# Fitting a nanobody to L-allo-threonine dehydrogenase

## The starting complex

The starting design was a nanobody (VHH) modelled against L-allo-threonine dehydrogenase from Gammaproteobacteria, possibly just one domain of the enzyme.

Target sequence: MKTTTALVTGATAGFGLAICKKLIEAGYKVIGTGRRADRLAEIHSQLGNNFLPLAFDIRDEQATINALSTLPEGWQAVDLLVNNAGLALD

Starting nanobody: QVKLEESGGGLVQAGGSLRLSCAASGRTSSILAIGWFRQTPGKERELVAAIISIRDLIHYADSVKGRFTISRDNAKSTVYLQMNSLKPEDTAVYYCAAGLRNDPRIYWGPGTQVTVSS

Co-folded model of the target and the binder:
């Protein structure tokens, strides 16, 4: 069975963090993004192996391209984008 | 932009119930998450309950699970928080809040006071 992978922008607090938690509980793998690598690492320790922290500034197009190109095997097929922080990918 | 208006707060005895309403207007089709935060003096606002538009997932804070129920009337663009078995520690200002797709801002209502007396 193929697990759905979601990318959630703005994942470190508030609605974004709640979305990550509920998607993982619903059986998703979740890539959580934000600028604060330390905060994402804390969330990773809390949520476990179904959460992948990916730190970058979404306003920086090159940083976004670079970060997405570094996704490890098994995380590269993003099936759902939850654009909570306004990443420009309509 | 989205405008949010809360109603239904007030004074209630411990063990009692209240139902909060939040009317949403404006770009409501863009709402990614809508729900309720609460704030006590000197503390940051905490997320109490939210409806997430993705598969209609619902989140509750651990402190309110089993006592509070969030629901939505799509025809009226209204979100409700049914608060049962209220405790004095539930006393707070309750804010309706919404996050929109592709917008980093959280949109807030003016807040409604809930006071639970022992």
């Amino acid at each position: 069975m193929k697990t759905t992978t979601a990318l959630v922008t703005g994942a470190t607090a508030g609605f974004g963090l709640a979305i990550c938690k509920k998607l993982i509980e619903a059986g998703y793998k979740v890539i959580g993004t934000g600028r604060r690598a330390d905060r994402l690492a804390e969330i990773h320790s809390q949520l476990g192996n179904n959460f992948l922290p990916l730190a970058f500034d979404i306003r920086d197009e090159q940083a976004t391209i670079n970060a997405l190109s570094t996704l490890p095997e098994g995380w590269q097929a993003v099936d759902l984008l939850v654009n909570n922080a306004g990443l420009a990918l309509d | 932009q989205v405008k949010l208006e809360e109603s239904g707060g007030g004074l209630v005895q411990a063990g009692g119930s209240l139902r909060l309403s939040c009317a949403a207007s404006g770009r409501t089709s863009s709402i990614l998450a809508i729900g309720w935060f609460r704030q006590t003096p000197g503390k940051e606002r905490e997320l109490v309950a939210a409806i997430i538009s993705i598969r209609d997932l619902i989140h509750y804070a651990d402190s309110v699970k089993g006592r509070f129920t969030i629901s939505r009337d799509n025809a009226k663009s209204t979100v409700y928080l049914q608060m049962n078995s209220l405790k004095p520690e539930d006393t707070a200002v309750y804010y309706c809040a919404a996050g929109l797709r592709n917008d980093p801002r959280i949109y807030w209502g003016p807040g409604t006071q809930v006071t639970v007396s022992s």

Residues are numbered sequentially along each chain, without an antibody numbering scheme. All structures and binding outcomes here were estimated by computation, and none was measured.

The nanobody lay against a target helix and the neighboring strand and loop. Its Ala33, Phe37, Leu47, Ala50 and Ala97 gathered around the target's Phe15. CDR2 ran along the helix, touching Ala18, Ile19, Lys22 and Leu23, and the backbone of binder Ile58 formed a hydrogen bond with Lys22. In CDR3, Asn102 was hydrogen-bonded to the target's Asn83.

Each candidate carried one swap and was compared with the parent sequence, meaning the best design up to that point.

## CDR2 and CDR1 at the edges of the site

The first candidate, R55G, removed the side chain of CDR2's Arg55, which rested against Tyr28 in a target loop. It was predicted to bind worse than the starting design. Gly55 made no lasting contact with the target. The hydrocarbon stem of arginine can lie against an aromatic ring, and glycine probably gave up that packing while making the loop more flexible.

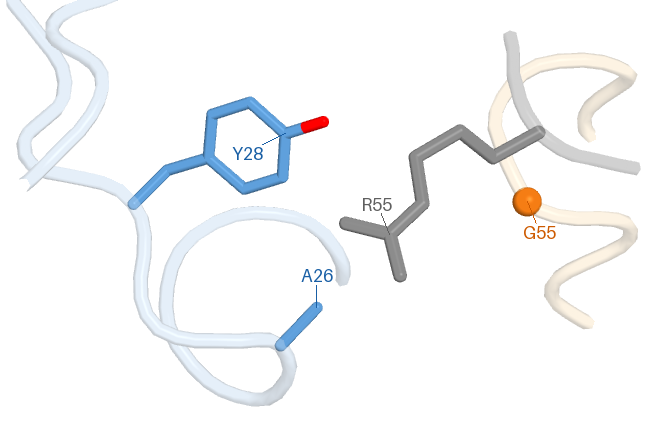
R55G near the target's Ala26 and Tyr28, with the old side chain in gray, the new one in orange and target residues in blue, as in all the close-ups. The close-ups each come from a single predicted structure, whose polar contacts are dashed; the description keeps to bonds found in a majority of the models.

In CDR1, Leu32 touched the target's Ile19, Val82 and Asn84, and L32F replaced it with an aromatic residue. This candidate underperformed in silico. Phe32 kept Ile19 and Asn84 but lost Val82, while binder Ile106 gained a contact with Phe15. A flat ring may have fitted between helix and strand less well than the branched leucine.

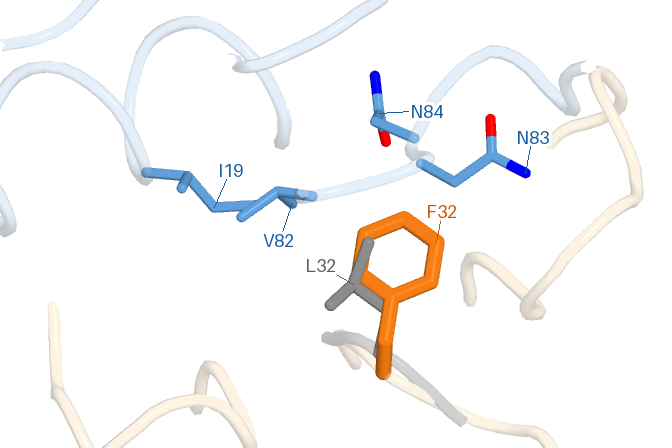
L32F with the target's Ile19, Val82, Asn83 and Asn84.

## Around the target's Phe15

A97V added two methyl groups to Ala97, a CDR3 residue that lay against the target's Phe15. The swap was computed to be strongly unfavorable. No reliable binding arrangement emerged, so the new contacts could not be read. The likely explanation was that alanine already filled the space beside the ring, leaving no room for a branch.

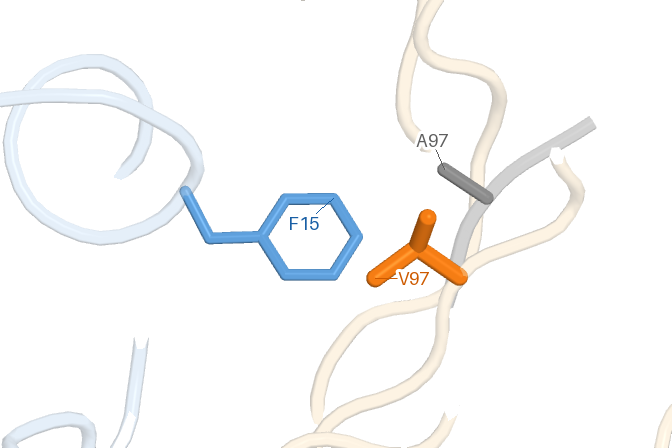
A97V beside the target's Phe15.

Gly35 in CDR1 only grazed the same ring, and G35I gave it a branched hydrophobic side chain. The candidate was predicted to bind far worse, and it could not be placed on the target with confidence. The faint contact may have meant that glycine was leaving room for Phe15, room that isoleucine would occupy.

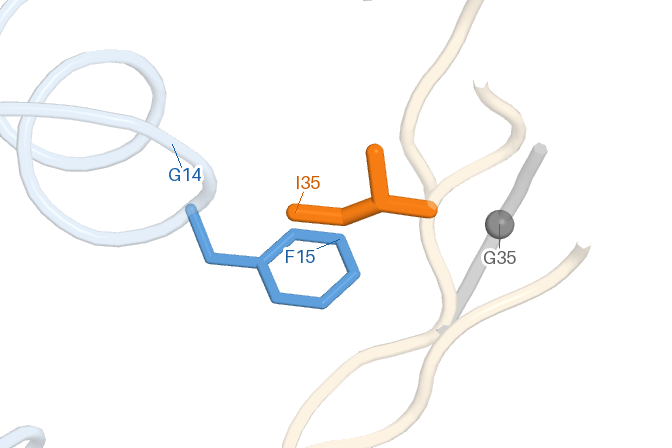
G35I laid onto the parent's pose, with the target's Gly14 and Phe15.

Gly99 in CDR3 also made only glancing contact with Phe15, and G99L put a leucine there. This candidate outperformed the parent in silico. Leu99 packed against the target's Phe15 and Asn84, and binder Ile106 came into contact with Phe15 as well. Leucine appeared to cover exposed surface on the ring without displacing it. Thus two glycines with similarly faint contacts had responded to added bulk in opposite ways. G99L was carried forward into the parent sequence.

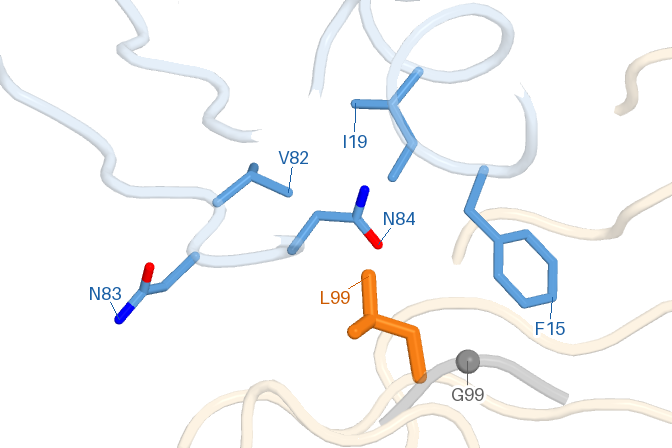
G99L with the target's Phe15, Ile19, Val82, Asn83 and Asn84.

## The flanking loops and the end of the helix

P104M exchanged CDR3's Pro104, which sat against Gly86 in a target loop, for a long, flexible residue. The swap was predicted to be harmful. Met104 still touched Gly86, so the contacts alone did not explain the result. Proline restricts the backbone, and that restraint may have helped to hold CDR3 in shape.

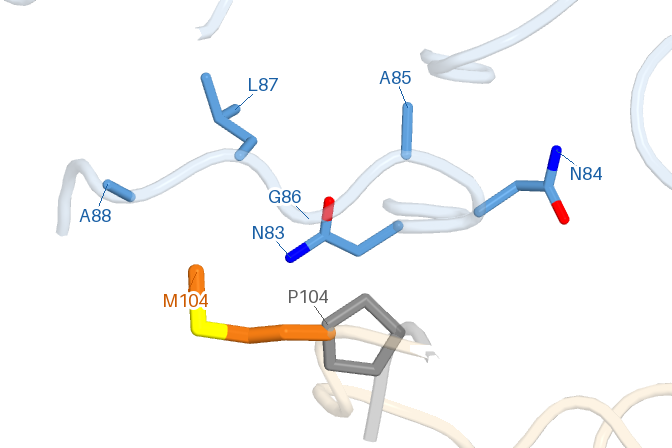
P104M beside the target loop from Asn83 to Ala88.

R55V returned to binder Arg55 and its contact with the target's Tyr28, this time with a short, branched side chain. The candidate was predicted to bind better. Val55 kept Tyr28 and also met Lys22 and Ala26, while nearby binder Leu57 traded its contacts with Leu23 and Ala26 for one with Glu25. Valine probably nestled against the end of the helix more closely than arginine, supplying packing that glycine could not. Removing a positive charge near Lys22 may also have contributed. The parent sequence now carried both G99L and R55V.

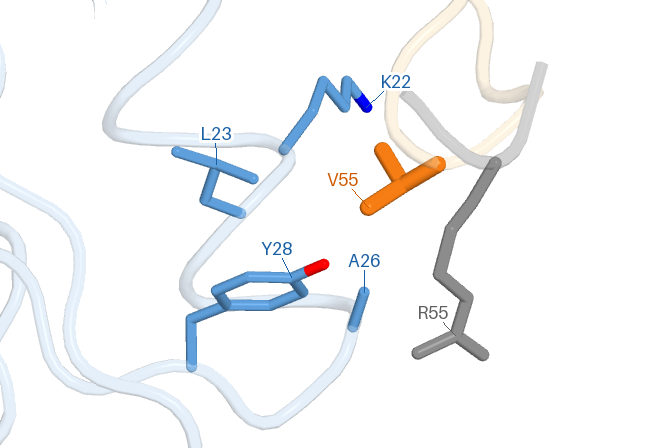
R55V with the target's Lys22, Leu23, Ala26 and Tyr28.

The next candidate, V55Q, placed a polar amide where Val55 had touched the target's Lys22, Ala26 and Tyr28. It was computed to be unfavorable. Gln55 formed a hydrogen bond with Tyr28, but the valine's packing disappeared, as did the contact between binder Leu57 and Glu25. A hydrogen bond at the edge of an interface competes with water, and here it apparently did not repay the loss of nonpolar contact.

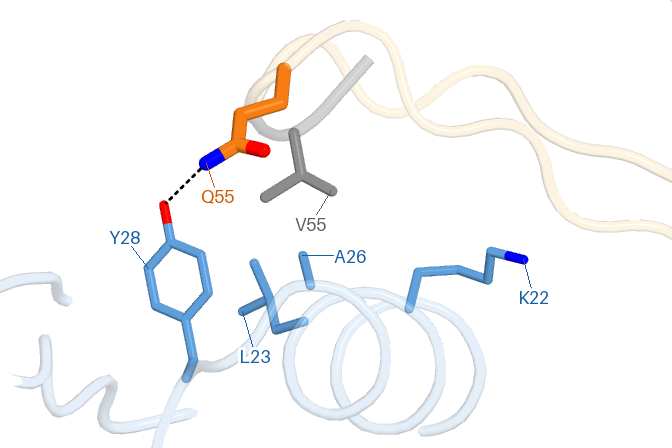
V55Q with the target's Lys22, Leu23, Ala26 and Tyr28.

In the current parent, binder Pro104 touched both Asn83 and Gly86 of the target. With P104L, which put a leucine in its place, the nanobody underperformed in silico. Leu104 retained only Gly86. Since methionine had also fallen short, proline's compact ring and constrained backbone seemed to matter more than hydrophobic size.

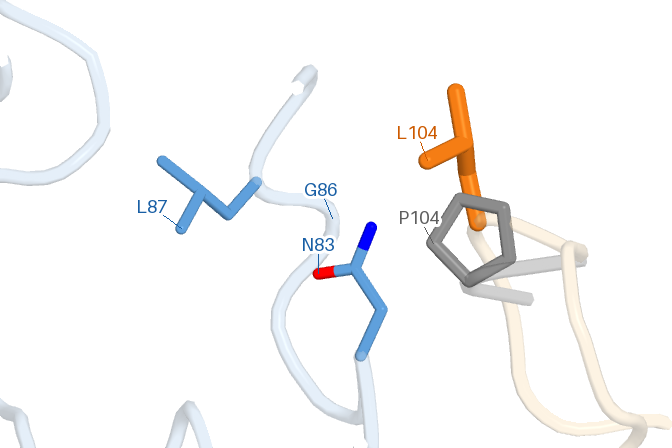
P104L with the target's Asn83, Gly86 and Leu87.

## Along the face of the helix

L57Y introduced a tyrosine at CDR2's Leu57, which lay against the target's Lys22 and Glu25. Predicted binding was much worse, and the modelling settled on no dependable complex. Although tyrosine can pair with charged side chains, its longer, rigid ring may not have fitted where leucine lay along their hydrocarbon stems.

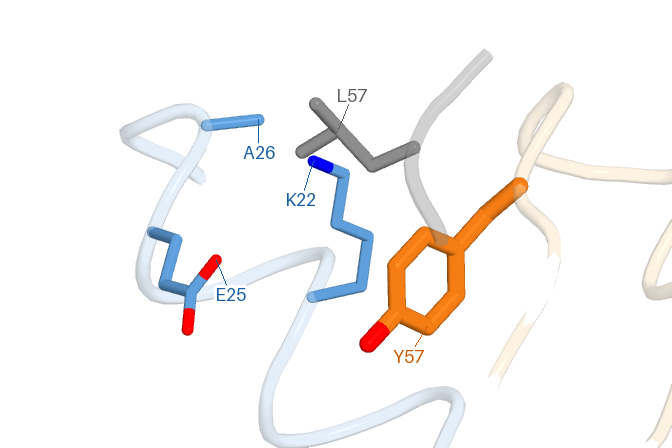
L57Y with the target's Lys22, Glu25 and Ala26.

Ala33 in CDR1 touched the target's Phe15 and Ile19, and A33L enlarged it. The swap was predicted to be very harmful. The candidate's position on the target was too uncertain to show new contacts. As at Ala97, a methyl group was probably all that the space allowed, and leucine would have crowded the helix.

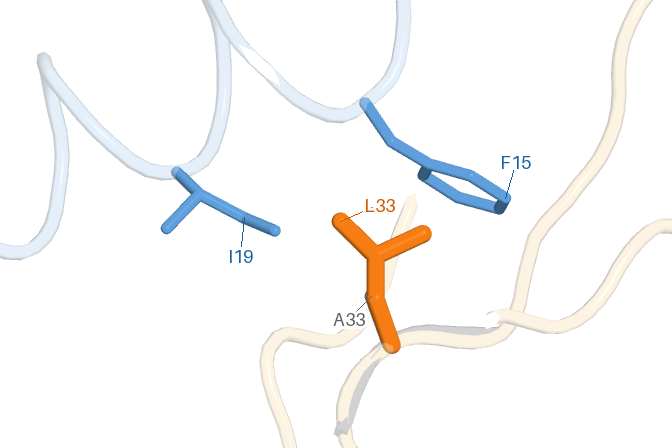
A33L laid onto the parent's pose, with the target's Phe15 and Ile19.

I52L moved a branch point without changing the size of CDR2's Ile52, which rested on the target's Ile19 and Lys22. The candidate was predicted to bind far worse. Leu52 kept those contacts and added Ala18, but binder Val55 lost Lys22, Ala26 and Tyr28 and touched Leu23 instead. The altered shape seemed to shift CDR2 and pull Val55 from its seat. Even a conservative swap could therefore be costly through its effect on a neighbor.

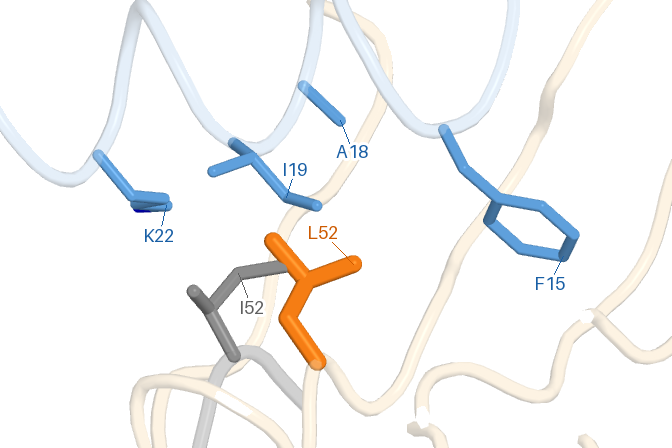
I52L with the target's Phe15, Ala18, Ile19 and Lys22.

G35Y tested an aromatic residue at binder Gly35, which still only brushed the target's Phe15. It was computed to be highly unfavorable, and no trustworthy arrangement of the two chains was found. Together with the isoleucine result, this suggested that the position lacked room for bulk, whether aliphatic or aromatic.

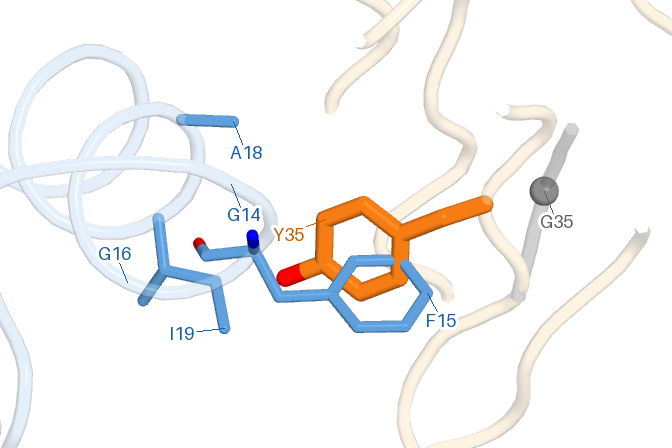
G35Y laid onto the parent's pose, with the target's Gly14, Phe15, Gly16, Ala18 and Ile19.

His59 in CDR2 lay against the target's Ala18 and Lys22, and H59W gave it a larger ring system. The swap was predicted to be harmless, with no clear gain. Trp59 touched the same residues, so its extra surface may have pointed mostly toward solvent. The parent sequence kept histidine.

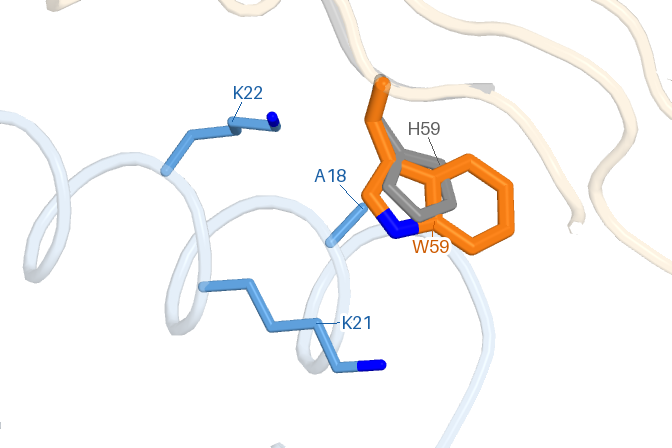
H59W with the target's Ala18, Lys21 and Lys22.

## CDR3 beside the target's strand and loop

R101A shortened binder Arg101, which made only marginal contact with Leu80 on a target strand. Predicted binding was essentially unchanged. Ala101 had no persistent target contact, suggesting that neither the arginine's length nor its charge had contributed much. The swap was not carried forward.

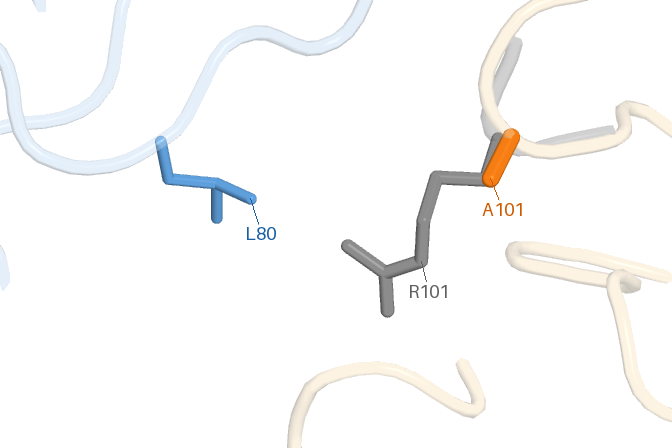
R101A near the target's Leu80.

L99R placed a charged side chain at binder Leu99, which touched the target's Phe15 and Asn84. This candidate underperformed by a wide margin in silico. Arg99 kept both contacts and added hydrogen bonds to the side chain and backbone of Asn84. However, binder Ile106 lost Phe15, and binder Leu47 lost the target's Gly14. Partly burying a charge beside the ring probably cost more than the hydrogen bonds returned, and the surrounding packing appeared to loosen.

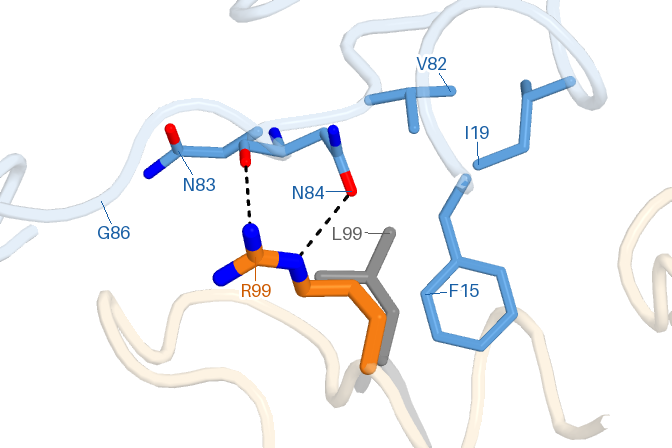
L99R with the target's Phe15, Ile19, Val82, Asn83, Asn84 and Gly86.

## What the target asks of a binder

The best design combined G99L and R55V. It was predicted to bind far better than the starting nanobody, although confidence in its modelled interface was only moderate.

Final nanobody: QVKLEESGGGLVQAGGSLRLSCAASGRTSSILAIGWFRQTPGKERELVAAIISIVDLIHYADSVKGRFTISRDNAKSTVYLQMNSLKPEDTAVYYCAALLRNDPRIYWGPGTQVTVSS

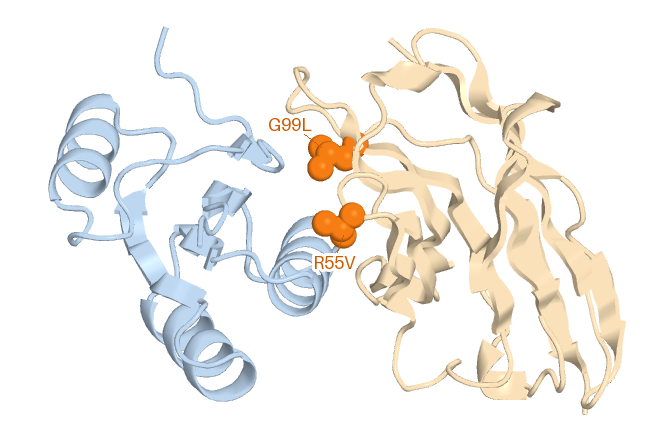
The whole final complex, with the target in pale blue, the binder in pale orange and the side chains that differ from the start as orange spheres.

The predictions favored a close, nonpolar enclosure for the target's Phe15. The binder's Ala33, Gly35 and Ala97 were best left small, while Leu99 supplied hydrophobic bulk where there seemed to be room. Phe37, Leu47, Ala50 and Ile106 completed the enclosure, though they were never varied.

Along the target helix from Ile19 to Ala26, and out to Tyr28, the predictions favored aliphatic side chains of particular shapes: Ile52, Val55 and Leu57, accompanied by the backbone hydrogen bond from Ile58 to Lys22. Beside the target's Asn83 and Gly86, they favored proline at binder position 104. Positions 59 and 101 each tolerated the one swap tried.

The changes to avoid, by these predictions, were added bulk at binder positions 33, 35 and 97, aromatic rings in place of Leu32 or Leu57, leucine in place of Ile52, and loss of the side chain at 55. Polar replacements for Val55 and Leu99 were also disfavored, even when they made new hydrogen bonds.